Substitutions in a nanobody directed at UPF0248 protein DRZ77_00245

The target was UPF0248 protein DRZ77_00245 from a Candidatus Woesearchaeota archaeon.

Target sequence: MRLVDLLNKIRWDEHENEEDYEVWIYDRIAKKEKKIAFKMIANIGKSFIELIDSTEIPLHRIRKIVKRGEVVWEKRR

Starting nanobody, numbered sequentially along the chain: QVQLVESGGGLVQAGGSLRLSCTASGRSIRLFMVAWFRQAPGKERDRVSAIIVISGATWYHDSVKGRFTISRDNAKNTVYLQMNSLKPEDTAVYYCAARDLGTGDSGTAYQYWGQGTQVTVSS

Predicted starting complex, target first:
Amino acid sequence: MRLVDLLNKIRWDEHENEEDYEVWIYDRIAKKEKKIAFKMIANIGKSFIELIDSTEIPLHRIRKIVKRGEVVWEKRR
Amino acid sequence: QVQLVESGGGLVQAGGSLRLSCTASGRSIRLFMVAWFRQAPGKERDRVSAIIVISGATWYHDSVKGRFTISRDNAKNTVYLQMNSLKPEDTAVYYCAARDLGTGDSGTAYQYWGQGTQVTVSS
């Protein structure tokens, strides 16, 4: 499943609970990985996500998606 | 199409409270991010608070954090802004705005706007 398809599934599939999910990104300012609760994502674009505070994060900086502590998607290396 | 109607504005003394309502018709607000904006005379319109309706996540501008609370009632298709500890600098026209999150739109524009409700906080 492509990352954008998984993100949209988490948001819009009525059988999914957004509270279960975290998105892990590389934070270029902090130079380390950082987790974001999925519920904070406002818009899921084709090449980026936008957070409720208007921060935009390119999809290519997303390293993994975690569901209740388990990795369910991981960027290929 | 979506229409947004604000209510609950008025005149209040400093330290007082007001609750604004934004009721949508046409479509469920579940699909939207809903925000409150305010604009004082001669000033830019600023975003005060927002809610991602489907997730319940909220955001507040620093100037209102701890004093204002945004919430939703999906059954009434309504978003509220509870404004406590009001100050004269909160005086503005308050607008409800909605942005459709279901389209995957890359823009940040809010597509639907209410007509505004005046909030006046006297000393």

All structures and binding effects described here were predicted by computation, and none was measured.

1. Serine 106 in CDR3 of the binder was changed to tyrosine. Predicted affinity fell far below that of the starting design, which served as the template until a better candidate replaced it. Ser106 had only grazed target Phe48, and with tyrosine the binder could not be placed reliably on the target. The loop may have lacked room for an aromatic ring here.

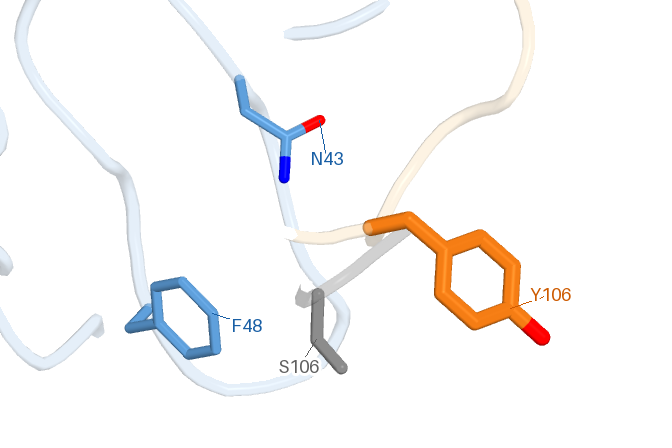
Serine 106 to tyrosine near target Asn43 and Phe48, with the old side chain in gray, the new one in orange and target residues in blue. In every panel, a dashed line is a polar contact in that particular model; a bond that most other predictions lack is treated as absent in the text.

2. Aspartate 105 in CDR3 was changed to serine. This candidate was predicted to be a much worse binder than the template. Aspartate had made marginal contact with target Asn43, whereas serine kept no stable contact and the binder shifted on the target. So small a lost contact did not explain the decline; the aspartate may have helped to maintain the shape of the loop.

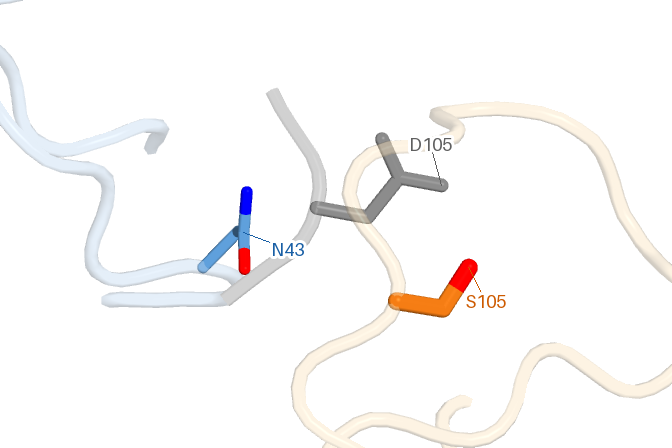
Aspartate 105 to serine, shown with target Asn43.

3. Glycine 102 in CDR3 was changed to glutamate. Taken alone, the substitution was expected to weaken binding greatly. Glycine had lain at the edge of target Trp12, and the glutamate candidate yielded no dependable model of the complex. Because Asp13 and Glu14 follow Trp12 in the target sequence, an added negative charge may have been repelled.

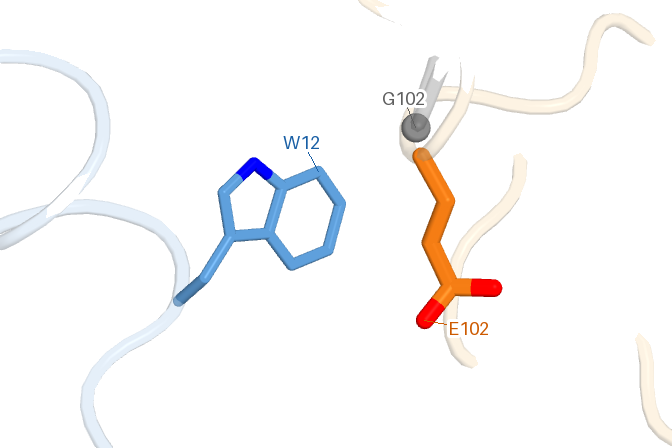
Glycine 102 to glutamate, shown with target Trp12.

4. Tryptophan 59 in CDR2 was changed to proline. The computed effect on binding was strongly detrimental. The tryptophan had rested against target Ile52 and Asp53, and no convincing binding arrangement was found after the substitution. Proline has no backbone amide hydrogen and restricts the chain's geometry, so it probably distorted this segment as well as removing a broad packing surface.

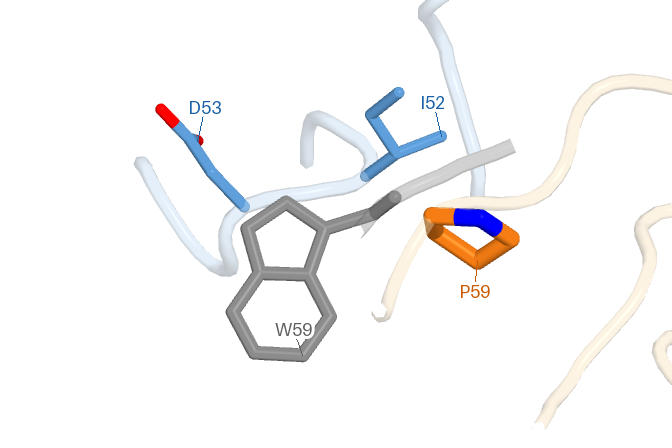
Tryptophan 59 to proline, shown with target Ile52 and Asp53.

5. Isoleucine 54 in CDR2 was changed to tyrosine. Predicted affinity declined from that of the template. Isoleucine had packed against target Arg11 and Trp12. Tyrosine kept Arg11 but exchanged Trp12 for packing and a hydrogen bond with target Glu18, while binder Arg47 gained a hydrogen bond to target Ser54. The new polar contacts apparently did not compensate for the lost nonpolar contact with Trp12.

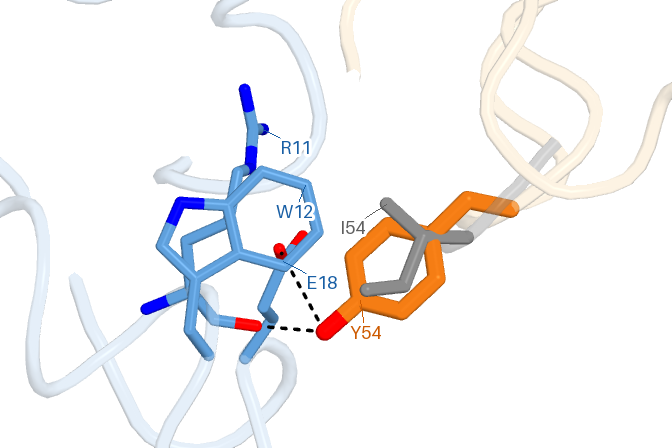
Isoleucine 54 to tyrosine, shown with target Arg11, Trp12 and Glu18.

6. Serine 55 to lysine in CDR2 was combined with leucine 101 to phenylalanine in CDR3. The candidate was modelled as a worse binder than the template. Ser55 had packed against target Lys39 and hydrogen-bonded to its backbone, whereas Lys55 lay against target Glu18. Phe101 kept the leucine's contacts with target Trp12 and Ala42 and added Arg11, and the backbone of binder Thr103 gained a hydrogen bond to target Asn43. However, binder Leu31, Ile54 and Ala57 lost their respective contacts with target Trp12, Arg11 and Met40. The larger side chains may have disturbed the surrounding fit, but their effects could not be separated.

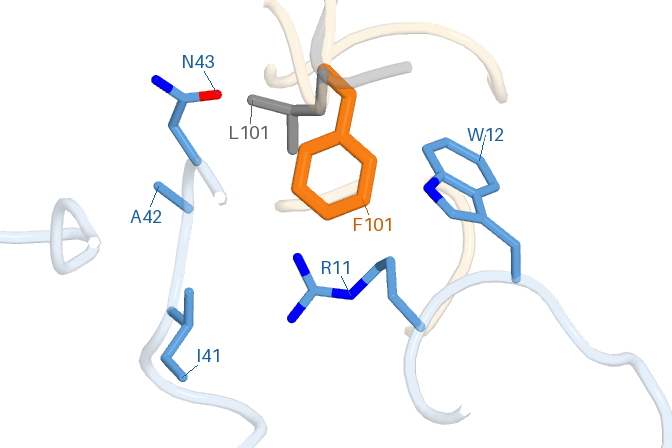
Leucine 101 to phenylalanine, shown with target Arg11, Trp12, Ile41, Ala42 and Asn43.

7. Arginine 99 in CDR3 was changed to glutamate. With this substitution alone, the nanobody was expected to bind far less tightly than the template. Arginine had formed a salt bridge with target Glu50. After the charge reversal that pairing was gone, the binder moved, and Glu99 lay near the acidic target residues Glu18 and Glu19. An attraction had probably been replaced by a repulsion.

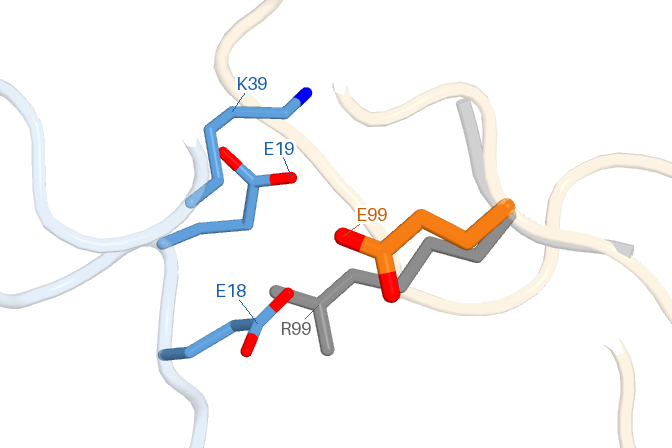
Arginine 99 to glutamate, with the old binder superimposed on the new pose, near target Glu18, Glu19 and Lys39.

8. Leucine 31 to asparagine in CDR1 was combined with alanine 57 to tyrosine in CDR2. The computed effect was beneficial, and this candidate became the template. Asn31 packed against target Trp12 as leucine had. Tyr57 retained the alanine's contacts with target Lys39 and Met40 and also reached target Ile52. Binder Leu101 gained contact with target Asn43, while binder Ser55 lost its hydrogen bond to the Lys39 backbone. This comparison could not assign the gain to either substitution.

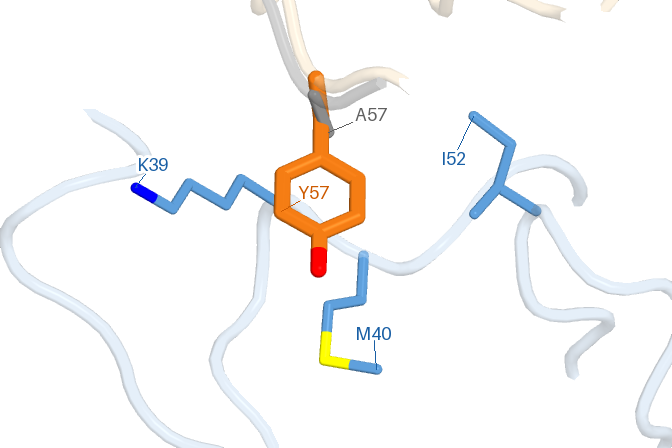
Alanine 57 to tyrosine, shown with target Lys39, Met40 and Ile52.

9. Methionine 33 in CDR1 was changed to tyrosine. Predicted affinity dropped sharply from that of the template. Tyrosine kept the methionine's contact with target Ala42, packed against target Ile52 and hydrogen-bonded to its backbone. Binder Arg47 also gained hydrogen bonds to target Ser54 and the backbone of target Asp53, but binder Ala50 lost contact with target Ile52. The rigid ring may have crowded this nonpolar patch, although the contacts did not account for so large a decline.

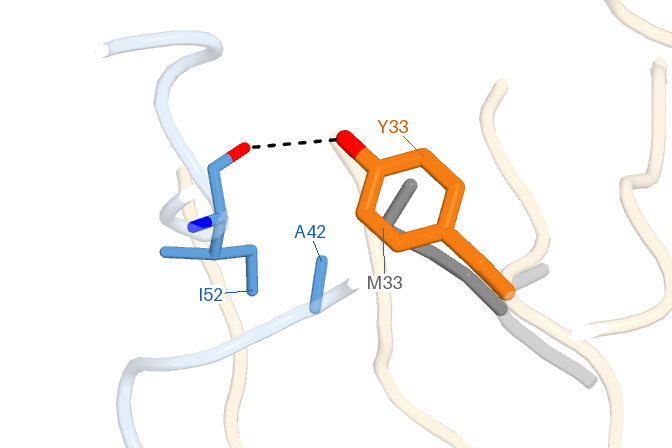
Methionine 33 to tyrosine, shown with target Ala42 and Ile52.

10. Glycine 102 in CDR3 was changed to lysine. The candidate was predicted to be a better binder than the template and replaced it. Where glycine had scarcely reached target Trp12, lysine packed against it. A lysine can lay its methylene groups along an indole ring, and its positive charge may have suited both the ring and the neighboring acidic residues. That reading agreed with the opposite result for glutamate in candidate 3.

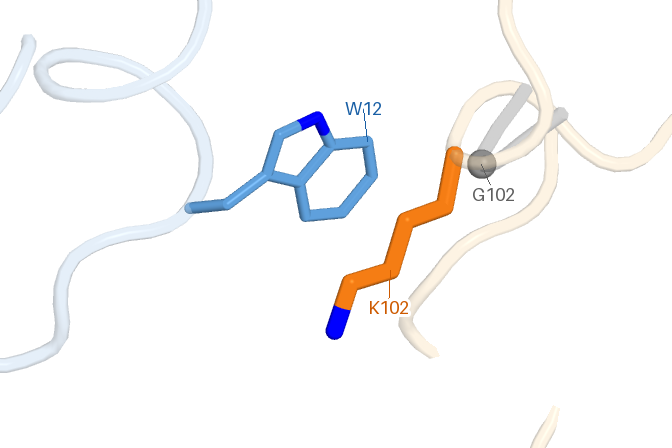
Glycine 102 to lysine, shown with target Trp12.

11. Methionine 33 in CDR1 was changed to leucine. On its own, the substitution was expected to leave binding about as tight as before, and methionine was retained. The side chain's contact moved from target Ala42 to target Ile52. One nonpolar contact apparently stood in for another, suggesting that the site accepted medium-sized nonpolar residues more readily than tyrosine.

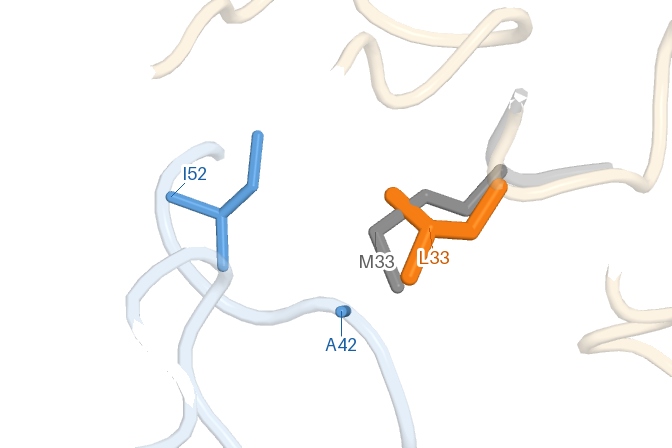
Methionine 33 to leucine, shown with target Ala42 and Ile52.

12. Leucine 101 to phenylalanine was combined with aspartate 105 to arginine, both in CDR3. The pair was computed to be highly detrimental. Leu101 had packed against target Trp12, Ala42 and Asn43, while Asp105 had made no persistent target contact. The new candidate could not be positioned with confidence, leaving the cause unresolved. Both positions had also been altered in earlier unfavorable candidates, so either substitution could have contributed.

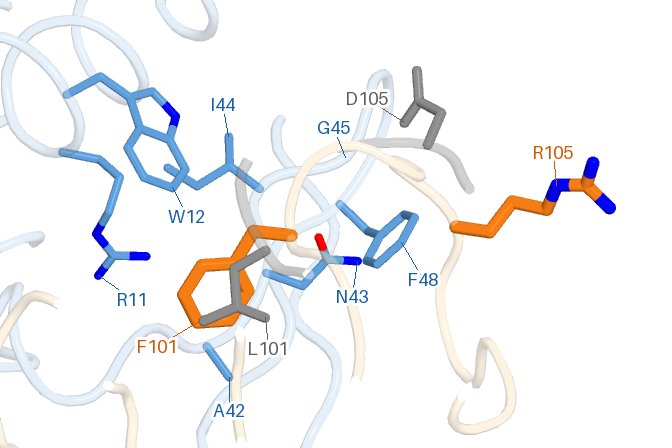
Leucine 101 to phenylalanine and aspartate 105 to arginine, shown with target residues including Trp12, Ala42, Asn43 and Phe48.

13. Threonine 58 in CDR2 was changed to valine. Predicted affinity showed no clear departure from the template, which was kept. Both residues only brushed target Ile52. Valine resembles threonine in shape but has a methyl group in place of the hydroxyl, so the hydroxyl appeared to contribute little.

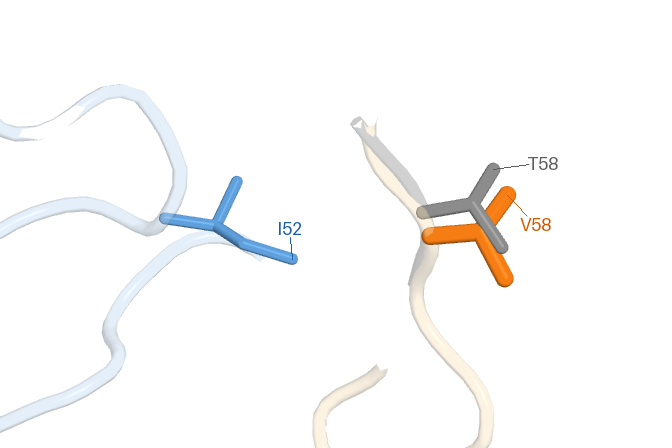
Threonine 58 to valine, shown with target Ile52.

14. Lysine 102 in CDR3 was changed to leucine. The candidate was modelled as a poorer binder than the template. Both side chains packed against target Trp12, so the contacts alone did not explain the difference. Together with the glycine and glutamate results, it suggested that lysine's positive charge or longer reach mattered beyond simple nonpolar contact.

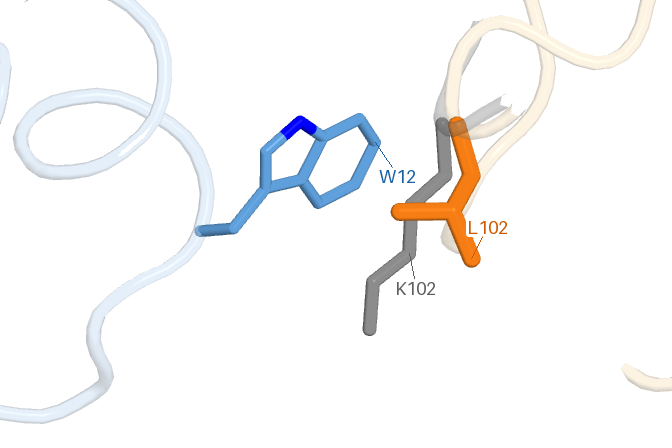
Lysine 102 to leucine, shown with target Trp12.

15. Isoleucine 52 to methionine was combined with isoleucine 54 to valine, both in the binder's CDR2. This candidate was expected to bind less tightly than the template. Met52 preserved the contacts with target Ala42 and Ile52, and binder Met33 gained contact with the latter. Val54, one carbon shorter than isoleucine, no longer held steady contact with target Arg11 or Trp12. That loss was a plausible cause and echoed candidate 5, although neither substitution was tested separately.

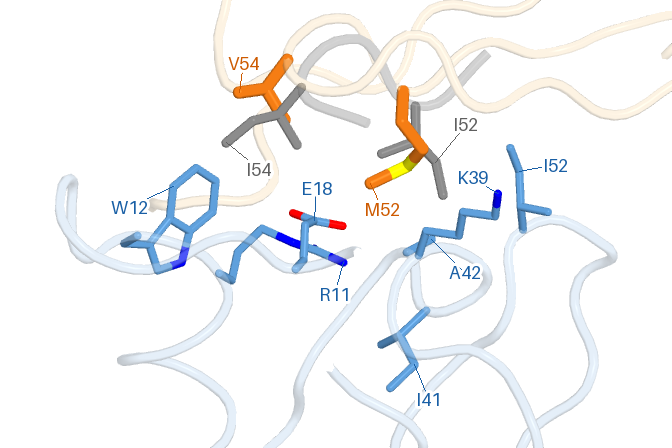
Isoleucine 52 to methionine and isoleucine 54 to valine, shown with target residues including Arg11, Trp12, Ala42 and Ile52.

16. Threonine 58 in CDR2 was changed to isoleucine. The computed effect was essentially inconsequential, and threonine stayed in the template. Despite its greater size, isoleucine made the same glancing contact with target Ile52. As with valine, added nonpolar surface at this position seemed to find little to engage.

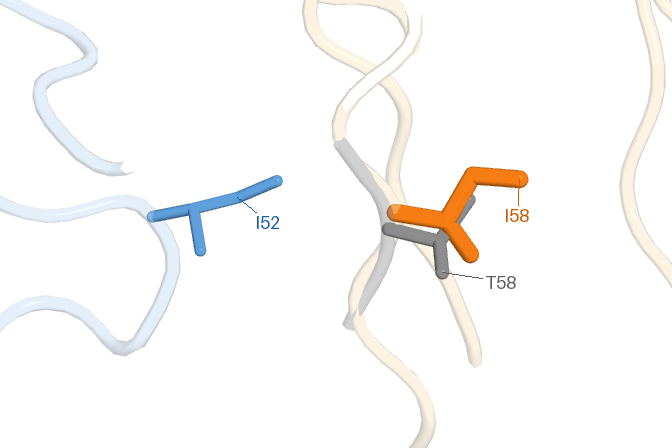
Threonine 58 to isoleucine, shown with target Ile52.

17. Tyrosine 57 in CDR2 was changed back to alanine. Predicted affinity improved, and this candidate became the template. Alanine gave up the contact with target Ile52 but still packed against target Lys39 and Met40. The hydrogen bond from binder Ser55 to the Lys39 backbone was present again in this design, so the small side chain may have allowed a better local fit. The result also pointed to Asn31 as the source of the gain in candidate 8, although Lys102 had been added in the meantime.

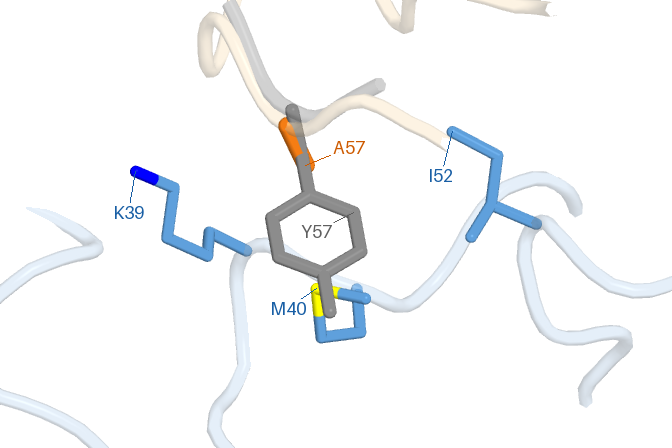
Tyrosine 57 to alanine, shown with target Lys39, Met40 and Ile52.

18. Tryptophan 59 to asparagine in CDR2 was combined with leucine 101 to glutamate in CDR3. The candidate was predicted to be about as good a binder as the template and was not carried forward. Asn59 kept contact with target Ile52 but lost Asp53. Glu101 still packed against target Trp12 and Ala42 and added backbone and side-chain hydrogen bonds to target Asn43. The backbones of binder Ser106 and Gly107 gained hydrogen bonds to target Asn43 and Glu50, respectively. These bonds may have offset the reduced packing, or both substitutions may have been nearly neutral.

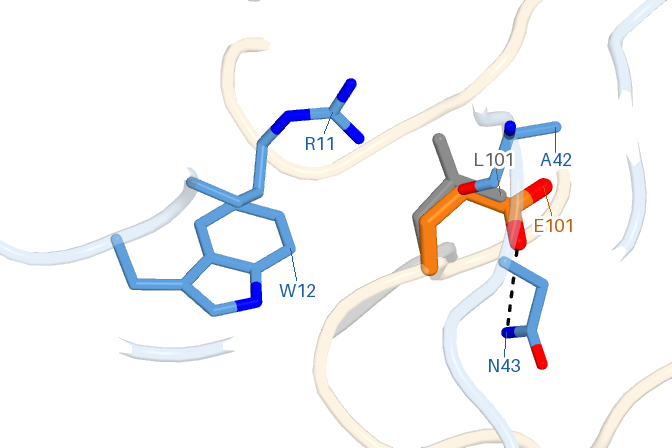
Leucine 101 to glutamate, shown with target Arg11, Trp12, Ala42 and Asn43.

The best design overall was candidate 17, which differed from the start by leucine 31 to asparagine and glycine 102 to lysine. It was predicted to bind far better than the starting nanobody, and its interface was modelled with confidence.

Final sequence: QVQLVESGGGLVQAGGSLRLSCTASGRSIRNFMVAWFRQAPGKERDRVSAIIVISGATWYHDSVKGRFTISRDNAKNTVYLQMNSLKPEDTAVYYCAARDLKTGDSGTAYQYWGQGTQVTVSS

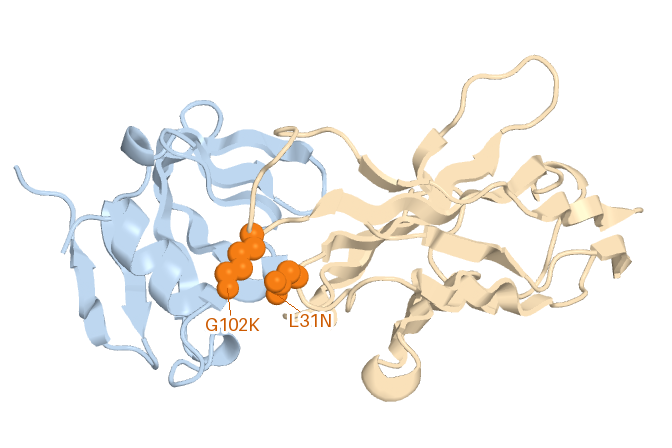
The final complex, with the target in pale blue, the binder in pale orange and the side chains that differ from the start as orange spheres.

The predictions favored a binder that covered two largely nonpolar patches. Target Trp12 was contacted by binder Asn31, Ile54, Leu101 and Lys102, with isoleucine preferred at 54 and a long, positively charged side chain at 102. Target Ala42 and Ile52 were covered by binder Met33, Ala50, Ile52, Trp59 and Leu101, with a medium-sized nonpolar residue preferred at 33. Around these patches, the predictions favored a small residue at 57 against target Lys39 and Met40, and arginine at 99 to pair with target Glu50. Binder Ser55 hydrogen-bonded to the target Lys39 backbone, and framework Arg47 to target Ser54 and the target Ile52 backbone. Binder position 58 accepted threonine, valine or isoleucine.

The predictions disfavored glutamate at binder positions 99 and 102, tyrosine at 33, 54, 57 and 106, proline at 59, and replacement of Asp105 despite its minimal target contact. Phenylalanine at 101 and valine at 54 appeared only in unfavorable pairs. Extra hydrogen bonds or bulk did not reliably improve predicted binding, particularly where existing packing was lost.